# Engineering a nanobody against a Blautia CysB-like protein

The target was a CysB-like transcriptional regulator from Blautia.

Target sequence: MISLKKDEYKAVLPVDHPLAEKKLLDYEDLNDQSFLLLEHGGKTEVSELLEKNHAHPNIRFTTWEDYAIMSMVERGLGVGVLPDMILRRIPYQIAIRSFRNPYFREIGLVMKDRTKLTPATRKFIEYLTINERLERL

Starting nanobody, numbered sequentially along the chain: EVKLVESGGGLVQPGGSLRLSCAASGFFVDMYNMGWYRQTPGKQRDLVADITSPGKTNYGDSVKGRFTISRDNTKNTVYLQMNSLKPEDTAVYYCARGRGSNPYKVSYWGQGTQVTVSS

Computed backbone of the complex, before any changes:
């Protein structure tokens, strides 16, 4: 996998949730909260986020569908953690909050053999990699 | 649709006990700060007790040590156990779902249940 971009994980909350009053969340704020887990079977990036940051939510529901999580959060059925990229221009009335210590996923190209890239494809990948690094600043 | 239904009110003698229940639907009670409030005629609703989303409890000074707020997440119900009742506890008691963390901001109210303490 060639890493092209990093995408920040954000908390998603009902708009009336007490945590929505904070501008930044700490991972311990998730402790004992009713939680909707994004999971695709086995270990996932959100499960790793919870483990590595020592967060212990009360997992009420697990799904692979990120829009299902947004819909349930809007209805007040739990809080969740979703990548920022899928949270842009959404039709759901939910609060989106950053963590003080951000956690990222890598967005990349999956390819079988890098040595078979065309010159044009190689230049395109180089362009994206350079621009990704600049956007982080 | 959010719904809060109080029950358990009634007439009781001073020193007696009552347990109020608030059955909630349309949301989970552990997702919000939940509270019990009371009102006498001509006055504003006063906070009696609240329980935060993680489960921390707070009480008004006049009821501290006598009243206990709790919840049962499997029944989606909030309780107010009222012991050592006094005539000044006479009021209509309301269950409420908080808006954020300020106990004086409420998103939804129940219909209320009357508690009367008299000999």
């Amino acid at each position: 996998m060639i890493s092209l971009k990093k995408d920040e994980y954000k908390a998603v909350l009902p708009v009336d949730h007490p945590l929505a009053e904070k501008k930044l969340l700490d991972y311990e704020d998730l402790n004992d909260q009713s939680f909707l887990l994004l999971e695709h079977g086995g270990k996932t990036e959100v499960s790793e986020l919870l483990e590595k940051n020592h967060a212990h939510p009360n997992i009420r529901f697990t799904t692979w569908e990120d829009y299902a999580i947004m819909s349930m959060v809007e209805r007040g059925l739990g809080v969740g953690v979703l990548p920022d990229m899928i949270l842009r221009r959404i039709p759901y009335q939910i609060a989106i909050r950053s963590f003080r210590n951000p956690y990222f996923r890598e967005i990349g190209l999956v390819m079988k053999d890098r040595t078979k890239l065309t010159p044009a494809t190689r230049k395109f990948i180089e362009y994206l990699t350079i621009n990704e690094r600049l956007e982080r600043l | 649709e959010v719904k809060l239904v109080e029950s358990g009110g009634g007439l009781v003698q001073p020193g007696g006990s009552l347990r109020l229940s608030c059955a909630a639907s349309g949301f989970f009670v552990d997702m919000y700060n939940m509270g019990w409030y009371r009102q006498t005629p001509g006055k504003q609703r006063d906070l009696v007790a609240d329980i935060t989303s993680p489960g921390k409890t707070n009480y008004g000074d006049s009821v501290k040590g006598r009243f206990t707020i709790s919840r049962d997440n499997t029944k989606n119900t909030v309780y107010l156990q009222m012991n050592s009742l006094k005539p000044e506890d006479t009021a209509v008691y309301y269950c409420a779902r908080g808006r954020g963390s300020n106990p004086y901001k409420v998103s939804y109210w129940g219909q209320g249940t009357q508690v009367t303490v008299s000999s």

All structures and outcomes described here were computed, and none was measured at the bench.

## The CDR1 face and neighboring loops

The first candidate carried Y32F, and predicted affinity improved. In CDR1, Tyr32 had rested against target Pro14, Asp16 and Gly76. Phenylalanine kept these neighbors and added His17, suggesting that the site suited an aromatic ring and had no need of the hydroxyl. Although binder Phe28 and Ser53 lost their respective contacts with target Arg60 and Gln33, this became the parent sequence.

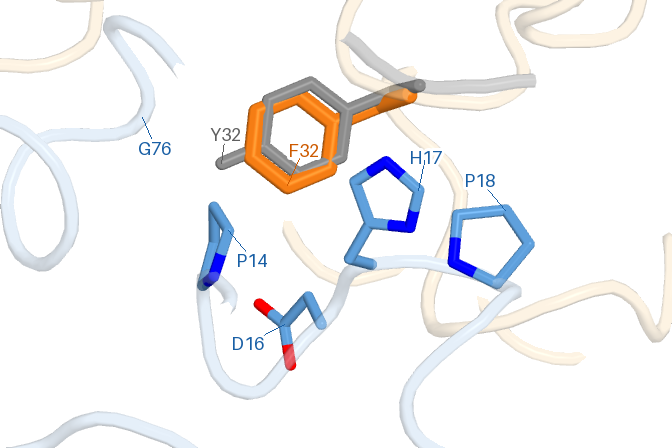
Y32F beside target Pro14, Asp16, His17 and Gly76, with the old side chain gray, the new one orange and target residues blue. Each close-up shows one of several predicted models, with close polar atoms joined by dashes; only those that persist from model to model count as bonds in the text.

After F32Q + G100R, the binder showed a large predicted loss in affinity. The mutations removed the Phe32 ring and replaced the CDR3 glycine whose backbone had hydrogen-bonded to that of target Asp16. The complex could not be modelled reliably, and either mutation could have been responsible.

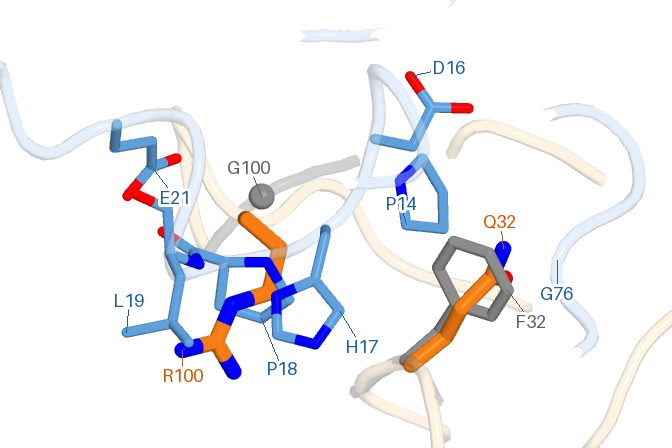
F32Q + G100R laid onto the parent's pose, near target Pro14, Asp16, His17 and Glu21.

D30Y + P54K was favorable for predicted binding. Binder Asp30 gave up a salt bridge to target Arg60, and the tyrosine settled against target Ser34. Binder Phe28 regained target Arg60, while binder Met31 gained contact with target Ser34 and a backbone hydrogen bond to target His17. Position 54 in CDR2 made no lasting contact before or after, so Tyr30 seemed the likelier contributor, but it was not tested alone. Both mutations were carried forward.

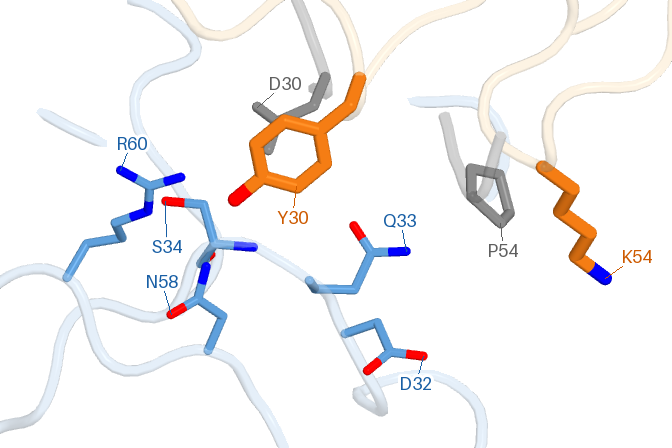
D30Y + P54K with target Asp32, Gln33, Ser34, Asn58 and Arg60.

The F28T candidate's computed affinity appeared about the same as that of the parent sequence. Threonine exchanged contact with target Arg60 for Ser34, stayed against target Leu77 and added a hydrogen bond to its backbone. The main-chain bond to target Gly76 survived, which may explain why the ring was dispensable. The parent kept Phe28.

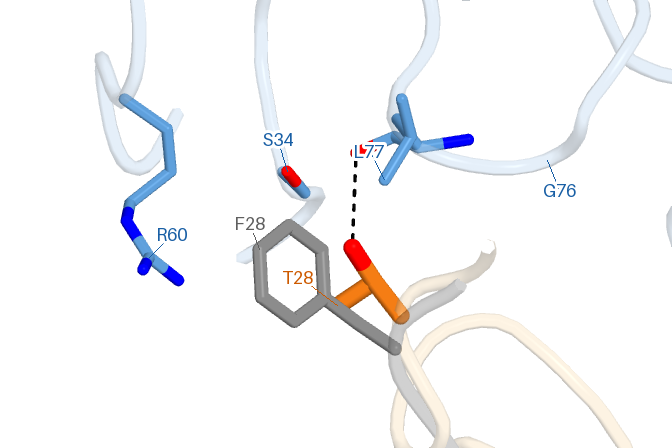
F28T with target Ser34, Arg60, Gly76 and Leu77.

Next came F32N, and predicted affinity worsened sharply. No dependable binding arrangement emerged. A short, polar amide probably could not replace the broad surface that phenylalanine had presented to target Pro14, Asp16, His17 and Gly76.

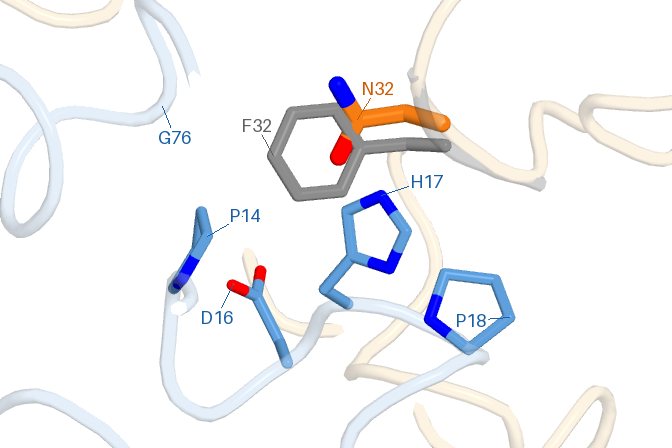
F32N laid onto the parent's pose, near target Pro14, Asp16, His17 and Gly76.

After F28Y, modelled affinity was roughly level with that of the parent sequence, which stayed unchanged. Like threonine, tyrosine traded target Arg60 for Ser34 while preserving the Leu77 contact and the main-chain bond to Gly76. Backbone placement seemed to matter more here than side-chain identity.

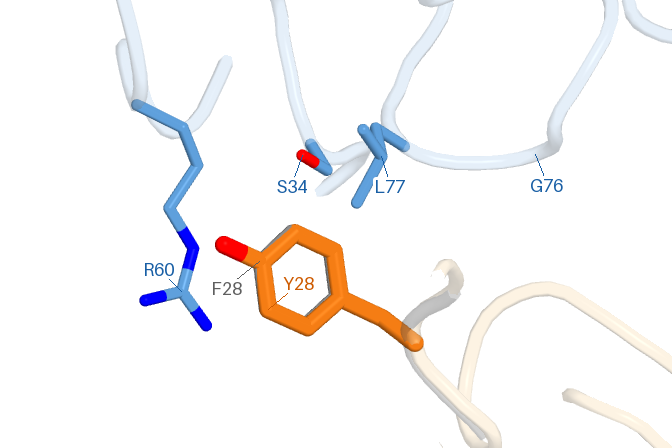
F28Y with target Ser34, Arg60, Gly76 and Leu77.

## The CDR3 loop and the edge of CDR1

G98I was predicted to favor binding and joined the parent sequence. Glycine and isoleucine both only grazed target Asp16, so direct contact did not explain the gain. Elsewhere, target Arg60 gained a hydrogen bond with binder Tyr30 and lost contact with binder Phe28. The branched residue may have restricted CDR3 to a useful shape.

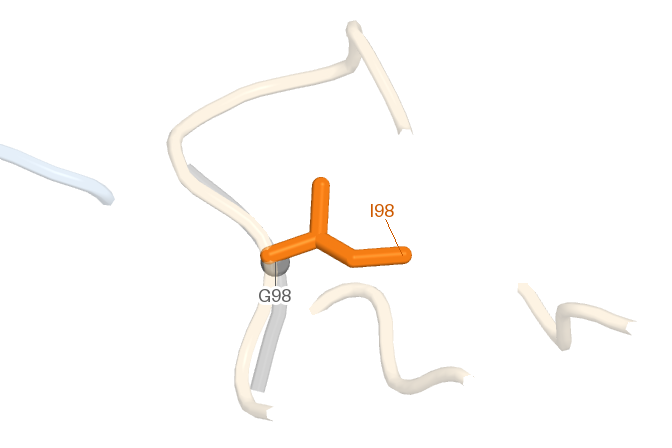
G98I, with no target residue close enough to be drawn.

The G26E + G100T candidate's predicted affinity appeared far lower than the parent's. Binder Gly26 had only brushed target Arg75 and Leu77, whereas glutamate formed a salt bridge with Arg75. However, binder Thr100 lost the main-chain bond to target Asp16 and scarcely reached target Glu21. Hydrogen bonds from binder Tyr30 to target Arg60 and binder Ser101 to target Glu21 also disappeared. The new charge pair evidently did not compensate, though the mutations' effects could not be separated.

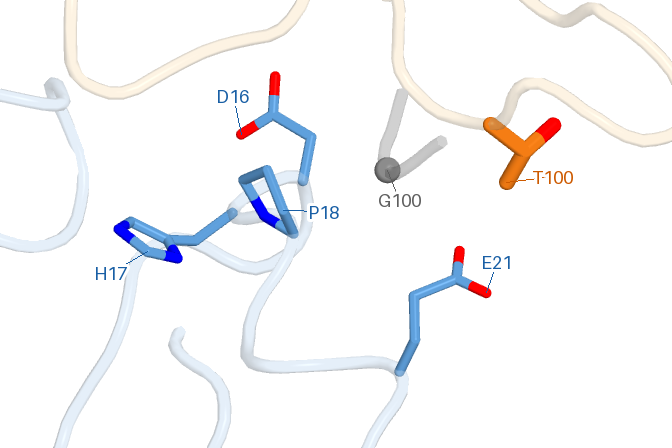
G100T with target Asp16, His17, Pro18 and Glu21.

G100Y followed, and computed affinity worsened. Tyrosine made only glancing contact with target Glu21, and the main-chain bond to target Asp16 was again absent. Binder Phe28 and Ser101 lost backbone hydrogen bonds too, while binder Tyr30 switched from target Arg60 to the backbone of target Asp32. Accommodating the ring seemed to disturb both loops.

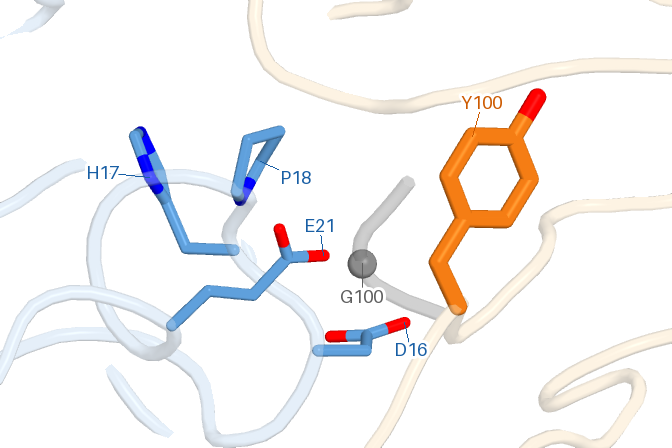
G100Y with target Asp16, His17, Pro18 and Glu21.

After G100A, the binder also showed a predicted loss in affinity. Alanine nestled against target Pro18 and Glu21, yet even one methyl group cost the bond to target Asp16. Glycine can adopt backbone angles that are strained for other residues, and this bond probably depended on that freedom. Gly100 was retained.

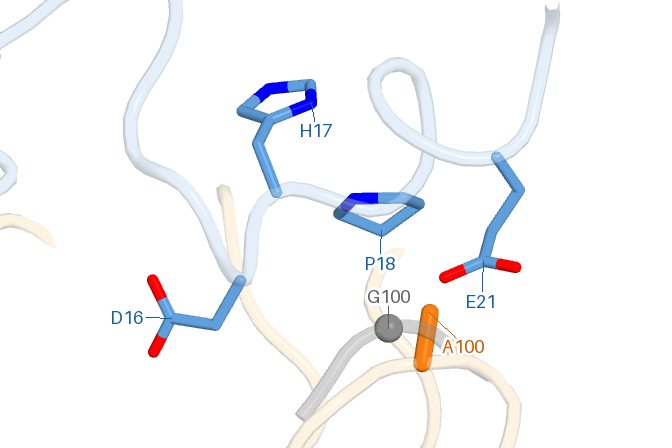
G100A with target Asp16, His17, Pro18 and Glu21.

## Binder position 31 and nearby CDR2

M31L was unfavorable for modelled binding. Methionine had contacted target Pro14, His17, Ser34 and Gly78, with a hydrogen bond from its backbone to His17. Leucine met only target Gln33 and Ser34. Both side chains are hydrophobic, so the loss pointed to shape: branched leucine apparently could not follow the path of slender, flexible methionine.

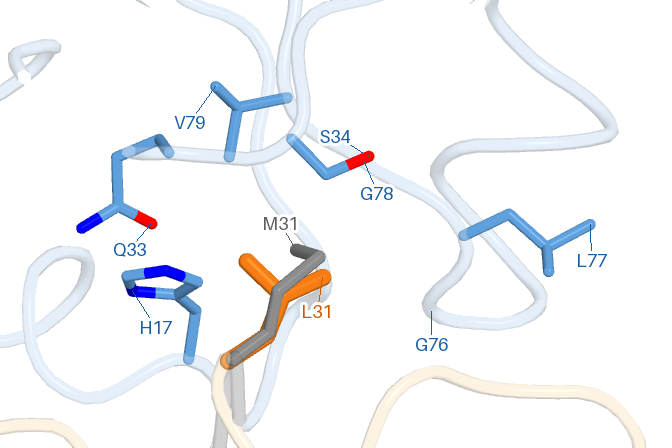
M31L with target His17, Gln33, Ser34 and Gly78.

The M31H candidate's computed affinity appeared far lower than that of the parent sequence. Histidine formed hydrogen bonds with target His17, Gln33 and the Ser34 backbone, but lacked methionine's contact with target Pro14 and its backbone bond to His17. The new bonds may not have repaid the cost of burying a rigid, polar ring.

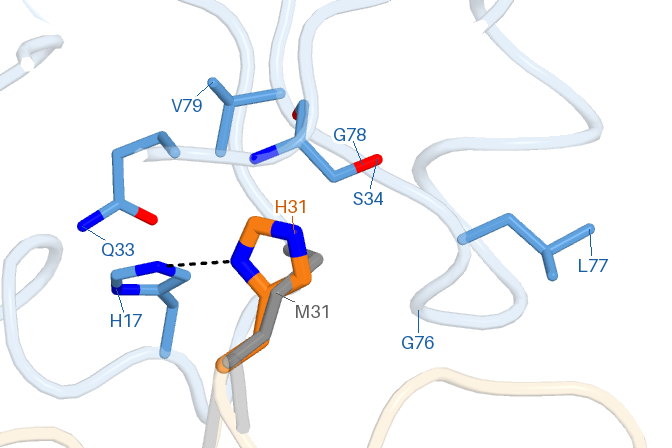
M31H with target His17, Gln33, Ser34 and Gly78.

With K56S, predicted affinity was essentially maintained. Neither residue at this CDR2 position engaged the target consistently, and renewed contact between binder Phe28 and target Arg60 brought no clear benefit. The mutation was not carried forward.

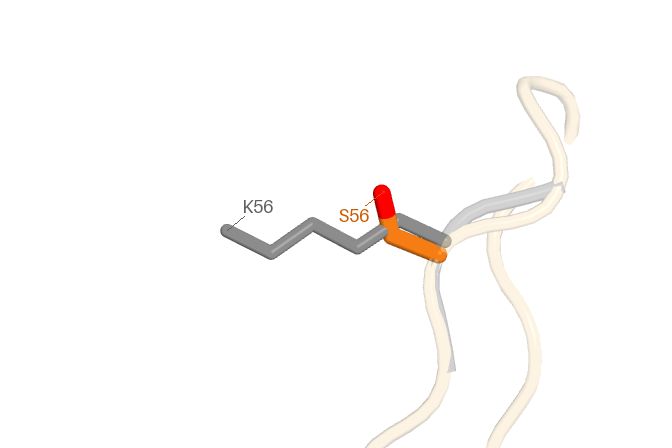
K56S, with no target residue near enough to be shown.

After M31W, the binder showed a large loss in expected affinity and could not be placed on the target with confidence. The bulky indole was probably too large for the space methionine had occupied among target Pro14, His17, Ser34 and Gly78.

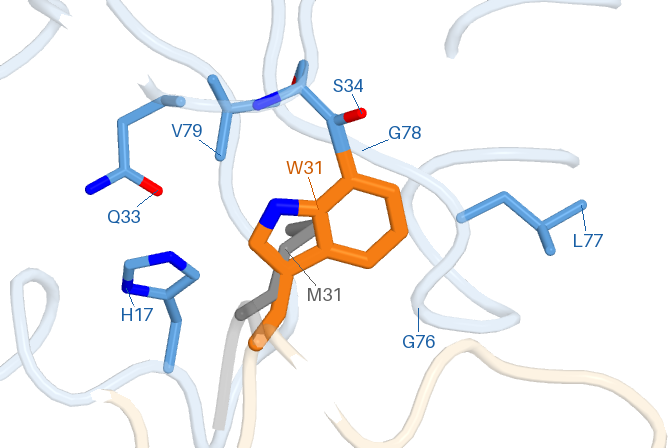
M31W with target His17, Ser34, Gly76 and Gly78.

M31T was about neutral for predicted binding. Threonine gave up some of methionine's packing but kept the backbone bond to target His17, and it lay against target Gly76 and Gly78, hydrogen-bonding to both backbones. Binder Ser53 and Lys54 gained contacts, while binder Tyr30, Arg97 and Ser107 lost some. A small polar residue thus seemed to offer an alternative fit, although Met31 stayed in the parent sequence.

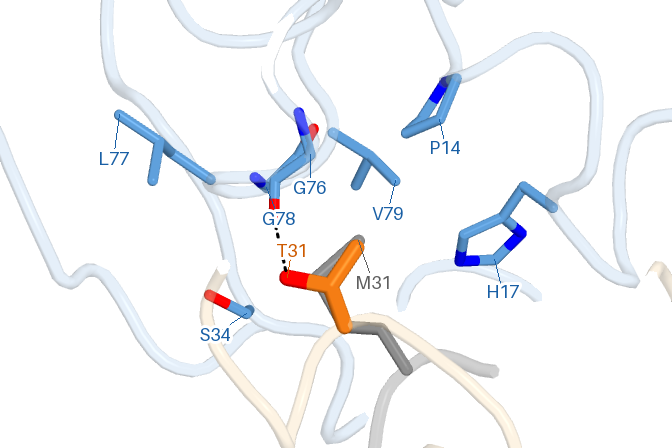
M31T with target Pro14, His17, Ser34, Gly76 and Gly78.

## The flanks of CDR3 and CDR1

The next candidate carried Y104D, and modelled affinity held roughly steady. Neither tyrosine nor aspartate made persistent target contact from this CDR3 position, which probably explained the tolerance of such different chemistry. The parent kept Tyr104.

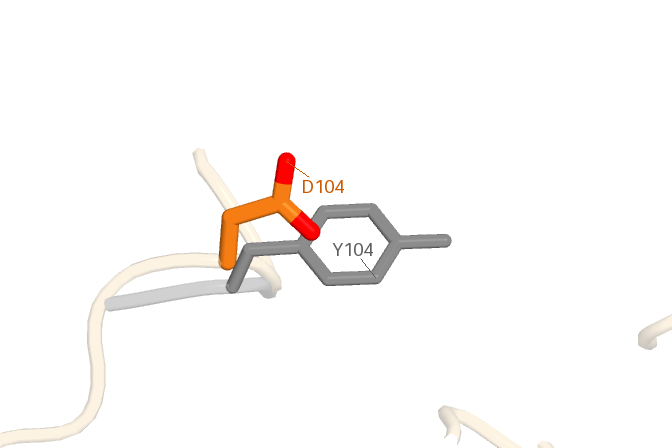
Y104D, with no target residue close enough to be drawn.

After I98Y + S107N, predicted affinity fell far below that of the parent sequence. Binder position 98 still only skimmed target Asp16, and Asn107 touched and hydrogen-bonded to it as serine had. Binder Phe28 regained target Arg60, but binder Gly100 lost its main-chain bond to target Asp16. One or both larger side chains may have displaced the loop, and neither was kept.

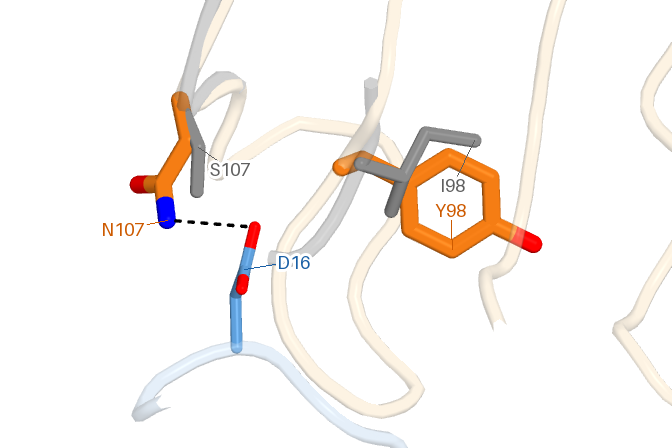
I98Y + S107N with target Asp16.

G26H was roughly neutral for computed binding and was not adopted. Like glycine, histidine hardly reached target Arg75 and Leu77, consistent with a position at the rim of the interface.

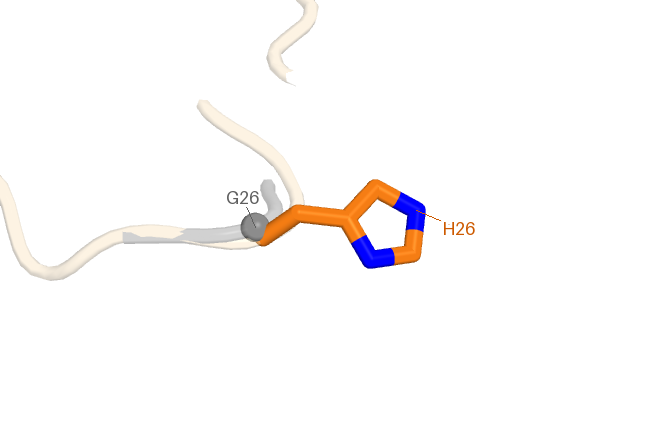
G26H, with no target residue near enough to be shown.

## The interface as a whole

The best design carried D30Y + Y32F + P54K + G98I and was predicted to bind far better than the starting nanobody.

Final sequence: EVKLVESGGGLVQPGGSLRLSCAASGFFVYMFNMGWYRQTPGKQRDLVADITSKGKTNYGDSVKGRFTISRDNTKNTVYLQMNSLKPEDTAVYYCARIRGSNPYKVSYWGQGTQVTVSS

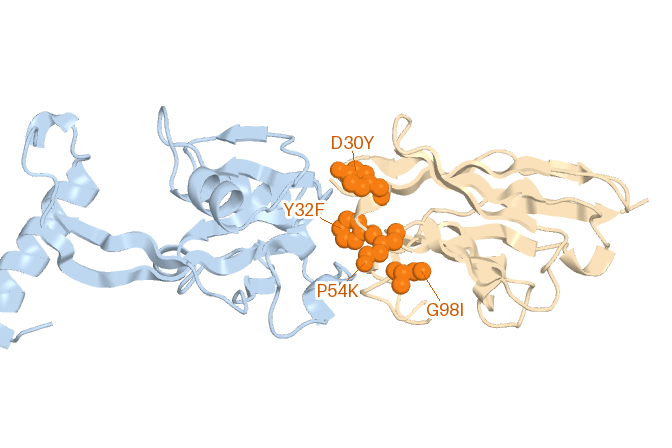
The final complex, with the target pale blue, the binder pale orange and the side chains that differ from the start as orange spheres.

In CDR1, the predictions favored phenylalanine at position 32, against target Pro14, Asp16, His17 and Gly76. At position 31 they favored flexible methionine or small threonine, both of which preserved the backbone bond to target His17. Binder Tyr30, introduced together with Lys54, engaged target Ser34 and Arg60. Position 28 accepted phenylalanine, tyrosine or threonine, each with its main chain bonded to target Gly76.

In CDR3, the favored arrangement surrounded target Asp16 with a salt bridge from binder Arg97, packing from Arg99, a hydrogen bond from Ser107 and a main-chain bond from Gly100. Binder Ser101 held target Glu21, and isoleucine was preferred to glycine at position 98. Single mutations at binder positions 26, 56 and 104 made little difference. The predictions argued against a polar amide at position 32, against leucine, histidine or tryptophan at position 31, and against replacing Gly100 or otherwise disturbing its bond to target Asp16.